Nanobody substitutions against heat shock protein Hsp15

The surface this nanobody covers on Hsp15, a heat shock protein here taken from Parvularculaceae, is a patch of beta strands bordered by the end of a helix and a short loop. Arginines and threonines lie there alongside small and medium hydrophobic side chains. All structures and outcomes below are computer predictions of binding, and none has been measured.

Target sequence: MTHLPLAARVAPAPPPATQRIDKWLWCARIFRTRTLATKIVAEGSMRLTRGGDTMRVDKPSCLVRPGDRIAFLVGGRLRVLEVRACGLRRGPAREAALLYVDRSPQPASPLNSGKEAPCSRS

Starting nanobody: EVQLQASGGGLVQAGGSLRLSCAASGSASDILGMAWYRQSPGKERELVAKSRGKKKFYADSVKGRFTISNDAAKNTVDLQMNSLKPEDTAVYYCNALALLNVDGQYRIEPVWGQGTQVTVSS

This is the structural model for those sequences.
């Protein structure tokens, strides 16, 4: 045997230990395109909680890792995603859902017609 | 806990300018956005301007005349009000959306500052 194929001599790579937040959001199918994920992160409204500390995230290259919690607003609703794993690819929805635990609060369903109630009641 | 301190109101002639400022206590990472609302006698409180990260939103009645700006390092939001009109007369309130995490349960809590009177004479 003169040579094994390169694929046969390379052990399968484990998932990366960290991943850019824009790629992770795209792999997890939170946003439809990588470009949209990059834009939303750059808007600076995301927060990352790690080890009990919450930090602002406005760089799409910010690295996430398992255990991180990402909080952000979409359409006035709070989304909170706990990273379970980094993504090797943007796979089908069932694969993508394994990348996180959804920790988002249930919306209050009072008078809302698709937006949060005015803050005058607080 | 987040607390808000607003300043900058007063009496001004029509065509004049005022700058409102609002400072929030606590960590900047716990505040997802800040806004200015106003309430005229006999009317409901209305949104004037809001800032969510780098995105700014304005009521149609103030576009081109008012500018919201924020300083994330100082946890402040300012409202520069130019070309003021008598119909801008109102009590102005600043508002912040605080991110709360109680034992891994996340939610948004709106926080309100004290009102500051703005009076525009003709």
């Amino acid at each position: 045997m003169t040579h094994l194929p390169l694929a046969a001599r390379v052990a399968p790579a484990p998932p990366p230990a960290t991943q850019r937040i824009d790629k992770w959001l795209w792999c997890a199918r939170i946003f439809r395109t990588r470009t949209l994920a990059t834009k939303i992160v750059a808007e600076g409204s995301m927060r990352l909680t790690r080890g009990g500390d919450t930090m602002r995230v406005d760089k799409p290259s910010c690295l996430v890792r398992p255990g991180d919690r990402i909080a952000f607003l979409v359409g006035g609703r709070l989304r909170v995603l706990e990273v379970r794993a980094c993504g090797l690819r943007r796979g089908p929805a069932r694969e993508a859902a394994l990348l996180y635990v959804d920790r988002s609060p249930q919306p209050a369903s009072p008078l809302n017609s698709g937006k949060e109630a005015p803050c005058s009641r607080s | 806990e987040v607390q808000l301190q607003a300043s900058g109101g007063g009496l001004v002639q029509a065509g004049g300018s005022l700058r409102l400022s609002c400072a929030a206590s606590g960590s900047a990472s716990d505040i997802l956005g800040m806004a200015w609302y106003r309430q005229s006698p006999g009317k409901e409180r209305e949104l004037v301007a809001k800032s969510r990260g780098k995105k700014k939103f304005y009521a149609d009645s103030v576009k081109g005349r008012f500018t919201i700006s924020n300083d994330a390092a100082k946890n402040t939001v300012d409202l520069q009000m130019n070309s003021l009109k008598p119909e801008d007369t109102a009590v102005y309130y600043c508002n912040a959306l605080a991110l709360l995490n109680v034992d891994g349960q996340y939610r948004i809590e709106p926080v309100w500052g004290q009102g500051t009177q703005v009076t525009v004479s003709s």

Numbering runs sequentially along each chain and follows no antibody scheme. Initially, the binder's CDR1 lies along target strand residues R47 and T54 to R56, CDR2 meets the helix at A42 and E43, and CDR3 covers the strand face bearing R69, A71, L73, L78 and V80. Substitutions are always in the binder. Each mutant is built on, and compared with, the best design so far, called the incumbent.

Mutant 1. I31D, K54R and I108V together are predicted to be unfavorable for binding. In CDR1, D31 gains a salt bridge to target R56, and in CDR2, R54 gains one to target D58 while losing a hydrogen bond to A42. The shorter V108 in CDR3 keeps target L78 but not L73. The binder moves, and its S29 loses its hold on target R47 and M55, which may outweigh the new charge pairs.

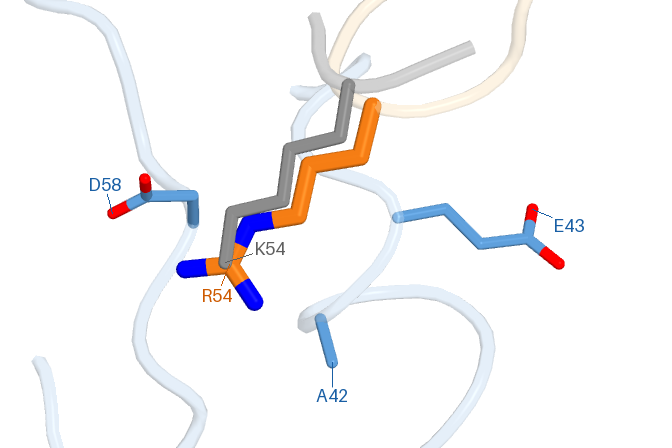
K54R beside target A42, E43 and D58, with the old side chain gray, the new one orange and target residues blue. In every panel, a dashed line is a polar contact in that particular model; some don't hold up in repeat predictions, and the text doesn't count them.

Mutant 2. With S29N and K55I in place, predicted binding is about the same as the incumbent's. N29 preserves most of serine's contacts, giving up only the hydrogen bond to the backbone of target R56. In CDR2, I55 rests against target E43 as lysine did, so that contact does not seem to need a charge. The starting design stays.

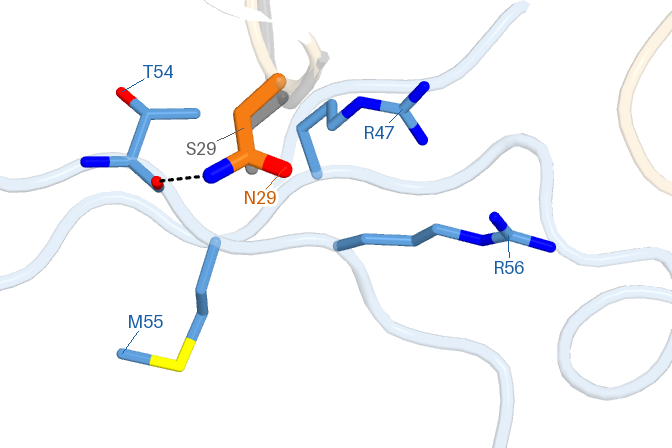
S29N with target R47, T54, M55 and R56.

Mutant 3. Once G53H and Y106M are introduced, binding is expected to decrease. Histidine presses against target E43 and S45, which the CDR2 glycine only grazed. In CDR3, methionine keeps target V80 but loses R69, where tyrosine's flat ring could lie along the arginine. The binder repositions and picks up target P118. Either the added bulk or the missing ring could be responsible.

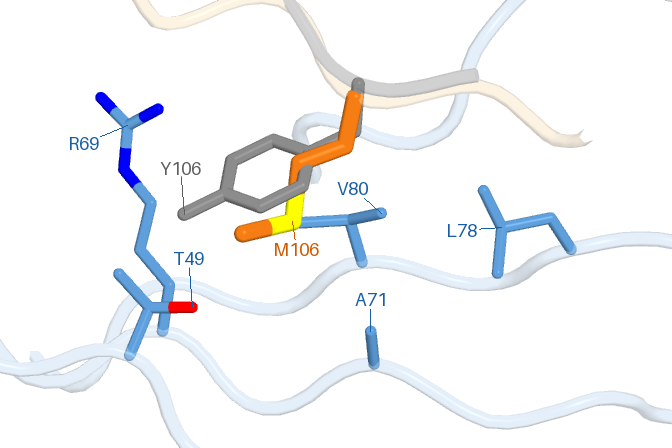
Y106M with target T49, R69, A71, L78 and V80.

Mutant 4. What A28S, S29T and I108P do, basically, is leave predicted binding as it was. S28 stays peripheral, T29 loses the hydrogen bonds to the backbone of target T54 and R56, and P108 reaches target L78 but not L73. In a shifted pose, binder L97 takes over L73, and binder Y106 trades target R69 for a hydrogen bond to T49. Gains and losses seem to cancel.

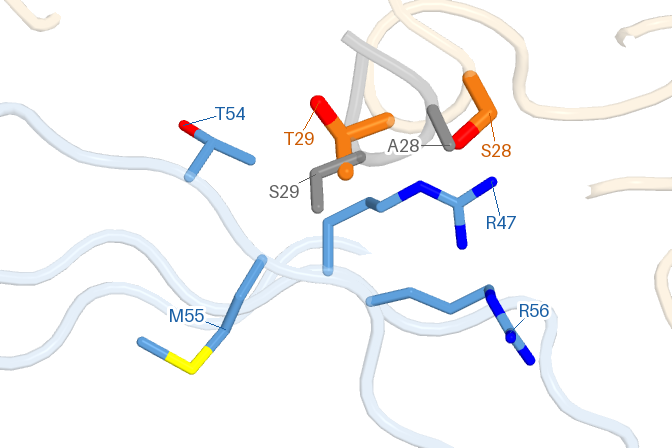
S29T and A28S with target R47, T54, M55 and R56.

Mutant 5. D30T, K54Y and R107W are predicted to be strongly unfavorable for binding. The model cannot place this binder reliably, so its contacts are unknown. Binder D30 and R107 were marginal to the interface, whereas K54 hydrogen-bonded to target A42 and E43. A bulky ring at that helix end is a plausible culprit, though nothing separates it from the other changes.

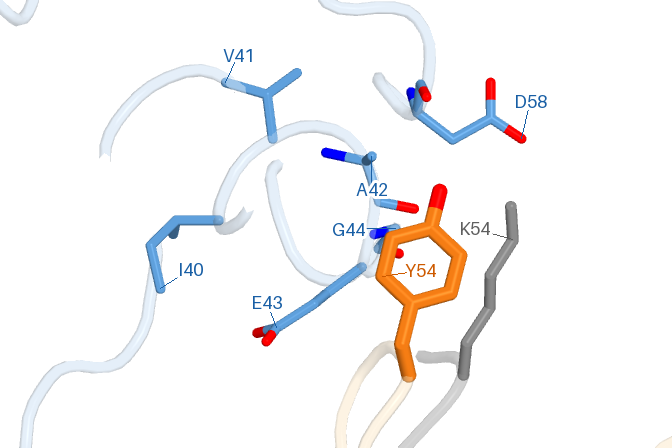
K54Y laid onto the earlier design's pose, with target I40, V41, A42, E43, G44 and D58.

Mutant 6. With A28G and K55R in place, predicted binding is weaker than the incumbent's. R55 adds a salt bridge to its contact with target E43, a natural pairing for arginine. Meanwhile binder S29 comes away from target T54 and M55. A flexible glycine next door at 28 may loosen CDR1 enough to cost more than the salt bridge returns.

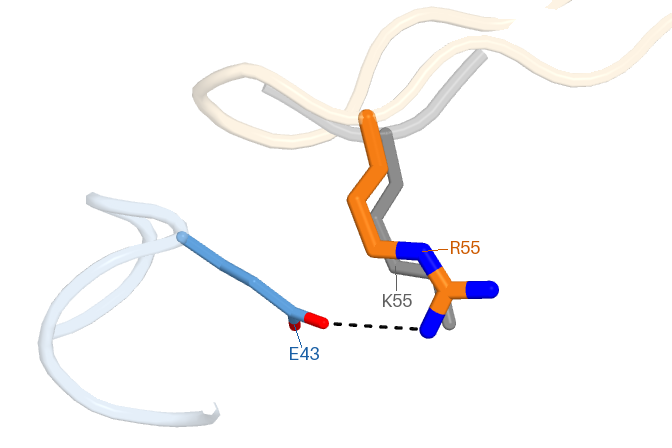
K55R with target E43.

Mutant 7. For the S29T and G53L mutant, binding is expected to fall. Leucine leans on target S45, the binder shifts, and T29 no longer holds the target. Binder I31 and L32 lose target R47, and binder K54 loses its backbone bond to E43, despite new polar contacts elsewhere. Since T29 was tolerated in mutant 4, suspicion falls on the side chain added at 53.

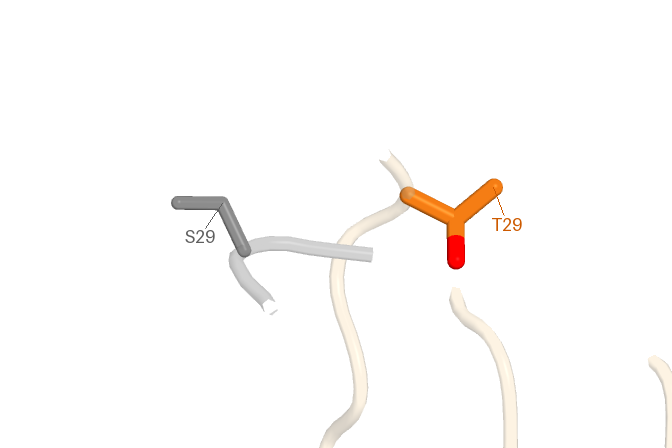
S29T with the old binder laid onto the new pose, where no target residue is near enough to draw.

Mutant 8. N95Q and I108F sharply reduce predicted binding. No trustworthy pose emerges. Binder I108 had fitted against target L73 and L78, and phenylalanine may be too large for that spot. N95 had no stable contact with the target, but changing it could disturb the base of CDR3.

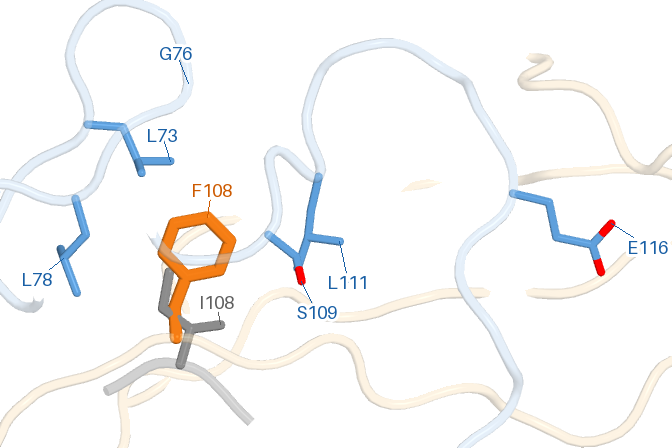
I108F with target L73, G76, L78, S109, L111 and E116.

Mutant 9. S29D and Y106F are predicted to be neutral for binding. D29 keeps the backbone hydrogen bond to target R47 and the contact with M55, but lets go of T54 and R56. F106 covers target R69 and V80 as tyrosine did and adds T49, suggesting that the ring does most of the work in this design. The binder settles differently, and its K54 loses the bond to target A42.

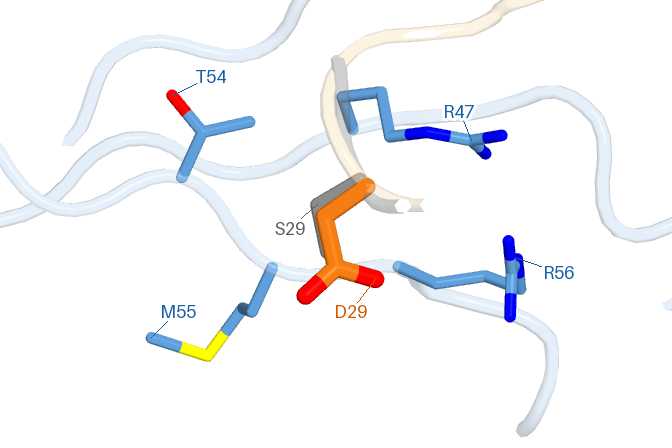
S29D with target R47, T54, M55 and R56.

Mutant 10. With L99I and Y106D in place, predicted binding is far weaker than the incumbent's. The pose is too uncertain to read. Both changes strike CDR3 residues that covered the target's strands: L99 lay on R47, A71 and L78, and Y106 on R69 and V80. Aspartate is a poor partner for valine, and isoleucine branches closer to the backbone than leucine, so either could spoil the fit.

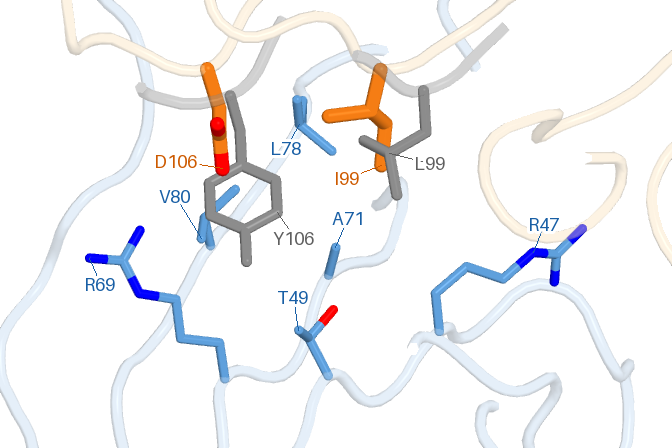
Y106D and L99I with target R47, T49, R69, A71, L78 and V80.

Mutant 11. Once K55R and I108T are combined, binding is expected to increase. R55 forms the salt bridge to target E43 seen in mutant 6, this time with no reported loss in CDR1. The smaller, more polar T108 keeps target L78 and releases L73, so filling that spot with a larger hydrophobe appears unnecessary. Both substitutions carry forward in the new incumbent.

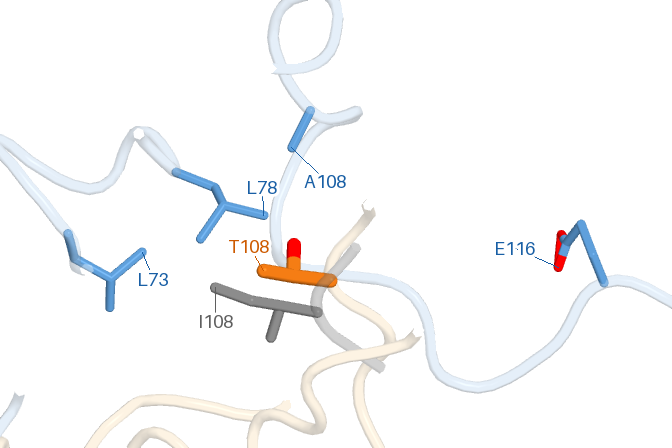
I108T with target L73, L78, A108 and E116.

Mutant 12. What R52L, K56L and N101I do is boost predicted binding. The new residues themselves make little contact: L52 brushes target E43 and S45, I101 brushes target T49 and T54, and L56 has no stable partner. The clearer changes are elsewhere in CDR3, where G104 hydrogen-bonds through its backbone to target R69, and Y106 bonds to T49 and takes over A71 from binder L99. Removing positive charge near an arginine-rich surface may also help. All three substitutions join the incumbent.

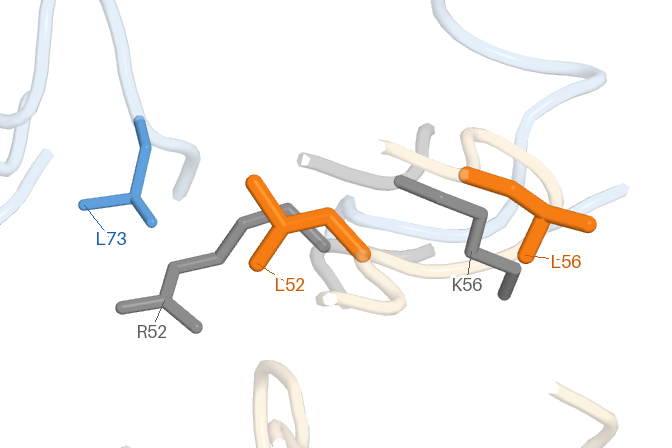
R52L and K56L with target L73.

Mutant 13. L52N and I101Y are predicted to be strongly unfavorable for binding. N52 only skims target E43, S45 and L73, much as leucine skimmed the first two. Y101 even gains a hydrogen bond to target R69. These contacts do not explain so large a drop.

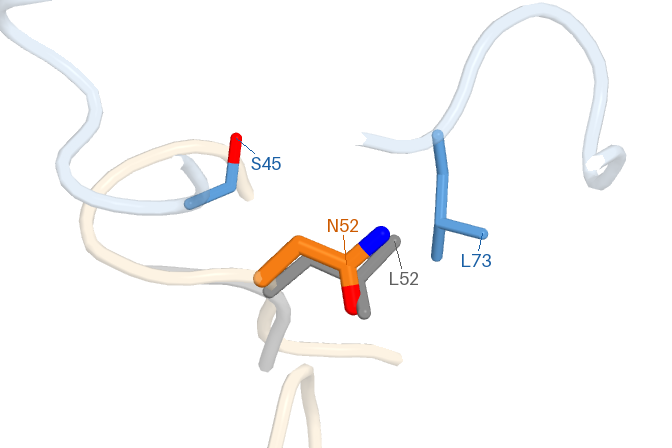
L52N with target S45 and L73.

Mutant 14. With R55I and Y106F in place, predicted binding is weaker than the incumbent's. I55 still lies against target E43, as does the incumbent's arginine, which now shows no salt bridge. Lacking a hydroxyl, F106 cannot hydrogen-bond to target T49, and it loses A71 as the binder shifts. Phenylalanine was tolerated in mutant 9, but the tyrosine it replaced there had no such bond to lose. That may explain the difference, although I55 could contribute.

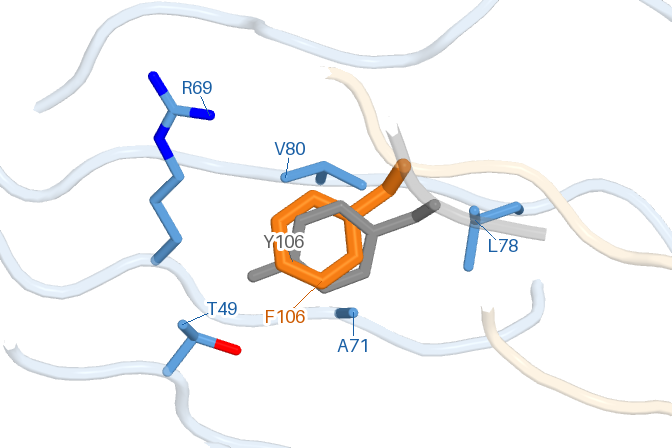
Y106F with target T49, R69, A71, L78 and V80.

Mutant 15. For the D30N and T108I mutant, binding is expected to decrease. Neither aspartate nor asparagine at 30 holds the target, and the restored isoleucine reaches only target L78, as threonine did. The binder moves, and its S29 loses its snug fit against target T54 and M55. That loss may account for the drop, whichever substitution causes it.

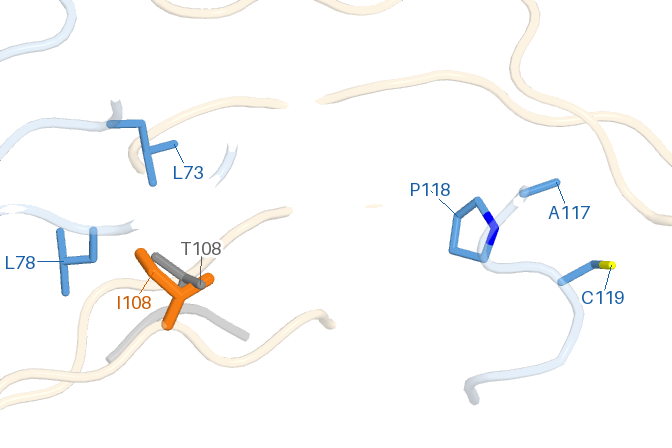
T108I with target L73, L78, A117, P118 and C119.

Mutant 16. S29R, L97F and T108I greatly reduce predicted binding. R29 has none of serine's contacts with target R47, T54 and M55, plausibly because a long cation suits a site beside R47 poorly. In CDR3, F97 loses leucine's contact with target L73. In the altered pose, I108 regains L73 and binder D30 forms a salt bridge with target R47, but these apparently do not compensate.

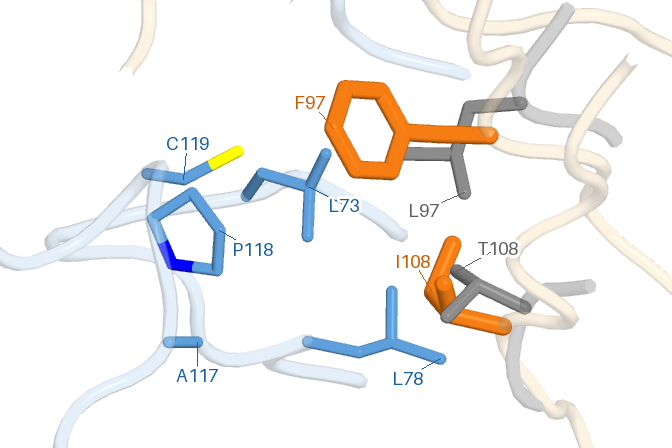
T108I and L97F with target L73, L78, A117, P118 and C119.

Mutant 17. G33Q and V102T are predicted to be favorable for binding. In CDR1, Q33 just reaches target L73, where glycine made no stable contact. Position 102 in CDR3 stays clear of the target with either side chain. The contacts say little about the gain, which might come from better-supported loops. Both substitutions carry forward.

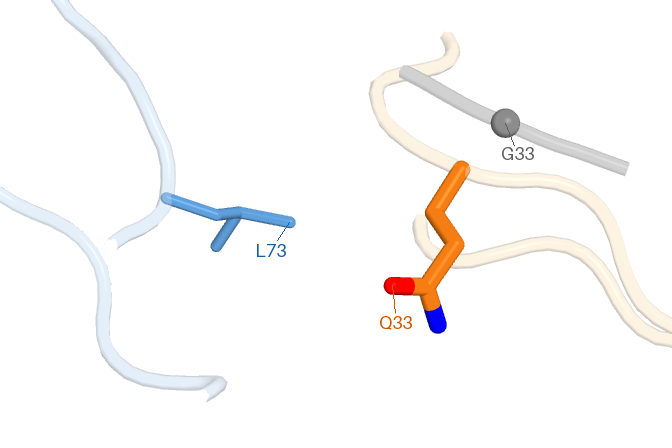
G33Q with target L73.

Mutant 18. With G53M and L99F in place, predicted binding is far weaker than the incumbent's. M53 presses on target G44 and S45, and F99 adds target A71 to leucine's contacts with R47 and L78. Binder D30 pairs with target R47, but binder S29 loses its hydrogen bonds to R47 and T54. The added bulk seems to pry CDR1 off its strand, and the incumbent stays.

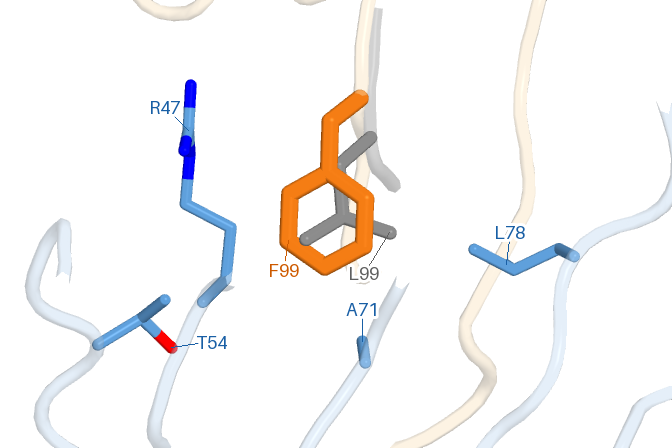
L99F with target R47, T54, A71 and L78.

The best design overall is mutant 17, which carries G33Q, R52L, K55R, K56L, N101I, V102T and I108T. It is predicted to bind far better than the starting nanobody, and its interface is modelled with confidence.

Final nanobody: EVQLQASGGGLVQAGGSLRLSCAASGSASDILQMAWYRQSPGKERELVAKSLGKRLFYADSVKGRFTISNDAAKNTVDLQMNSLKPEDTAVYYCNALALLITDGQYRTEPVWGQGTQVTVSS

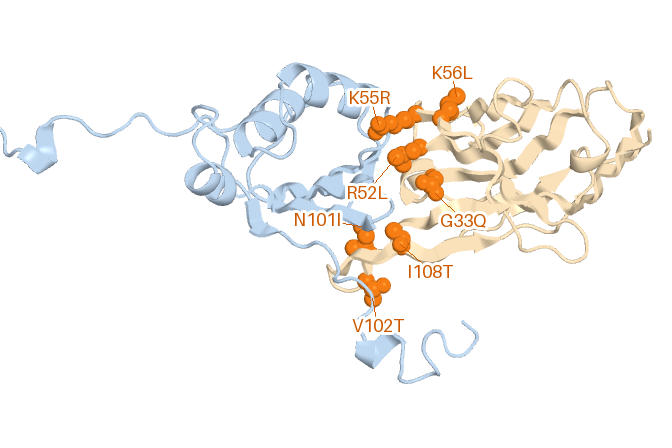
The whole final complex, with the target pale blue, the binder pale orange and side chains that differ from the start as orange spheres.

Because substitutions always came in groups, what this target wants has to be inferred from patterns. In CDR1, the predictions favor a small polar residue at 29, lying along target T54 and M55, with the backbones of binder 29 and 31 hydrogen-bonded to target R47 and binder L32 against R47 and L73. Serine makes the fullest set of bonds, while asparagine, aspartate and sometimes threonine are tolerated. In CDR2, they favor glycine at 53, lysine at 54 and arginine at 55 beside target E43, with leucine at 52 against target S45 and L73.

In CDR3, they favor leucines at 97 and 99 over target L73, L78 and R47, and a compact threonine at 108 against L78. Tyrosine suits 106, with its ring over target R69, A71 and V80 and its hydroxyl available to T49, while the backbone of binder G104 bonds to R69.

The predictions argue against bulk at 53, arginine at 29, a non-aromatic residue at 106, and aromatic rings at 54, 97, 99, 101 or 108. They also give little reward for a new salt bridge when it comes at the expense of CDR1's hold on the target strand.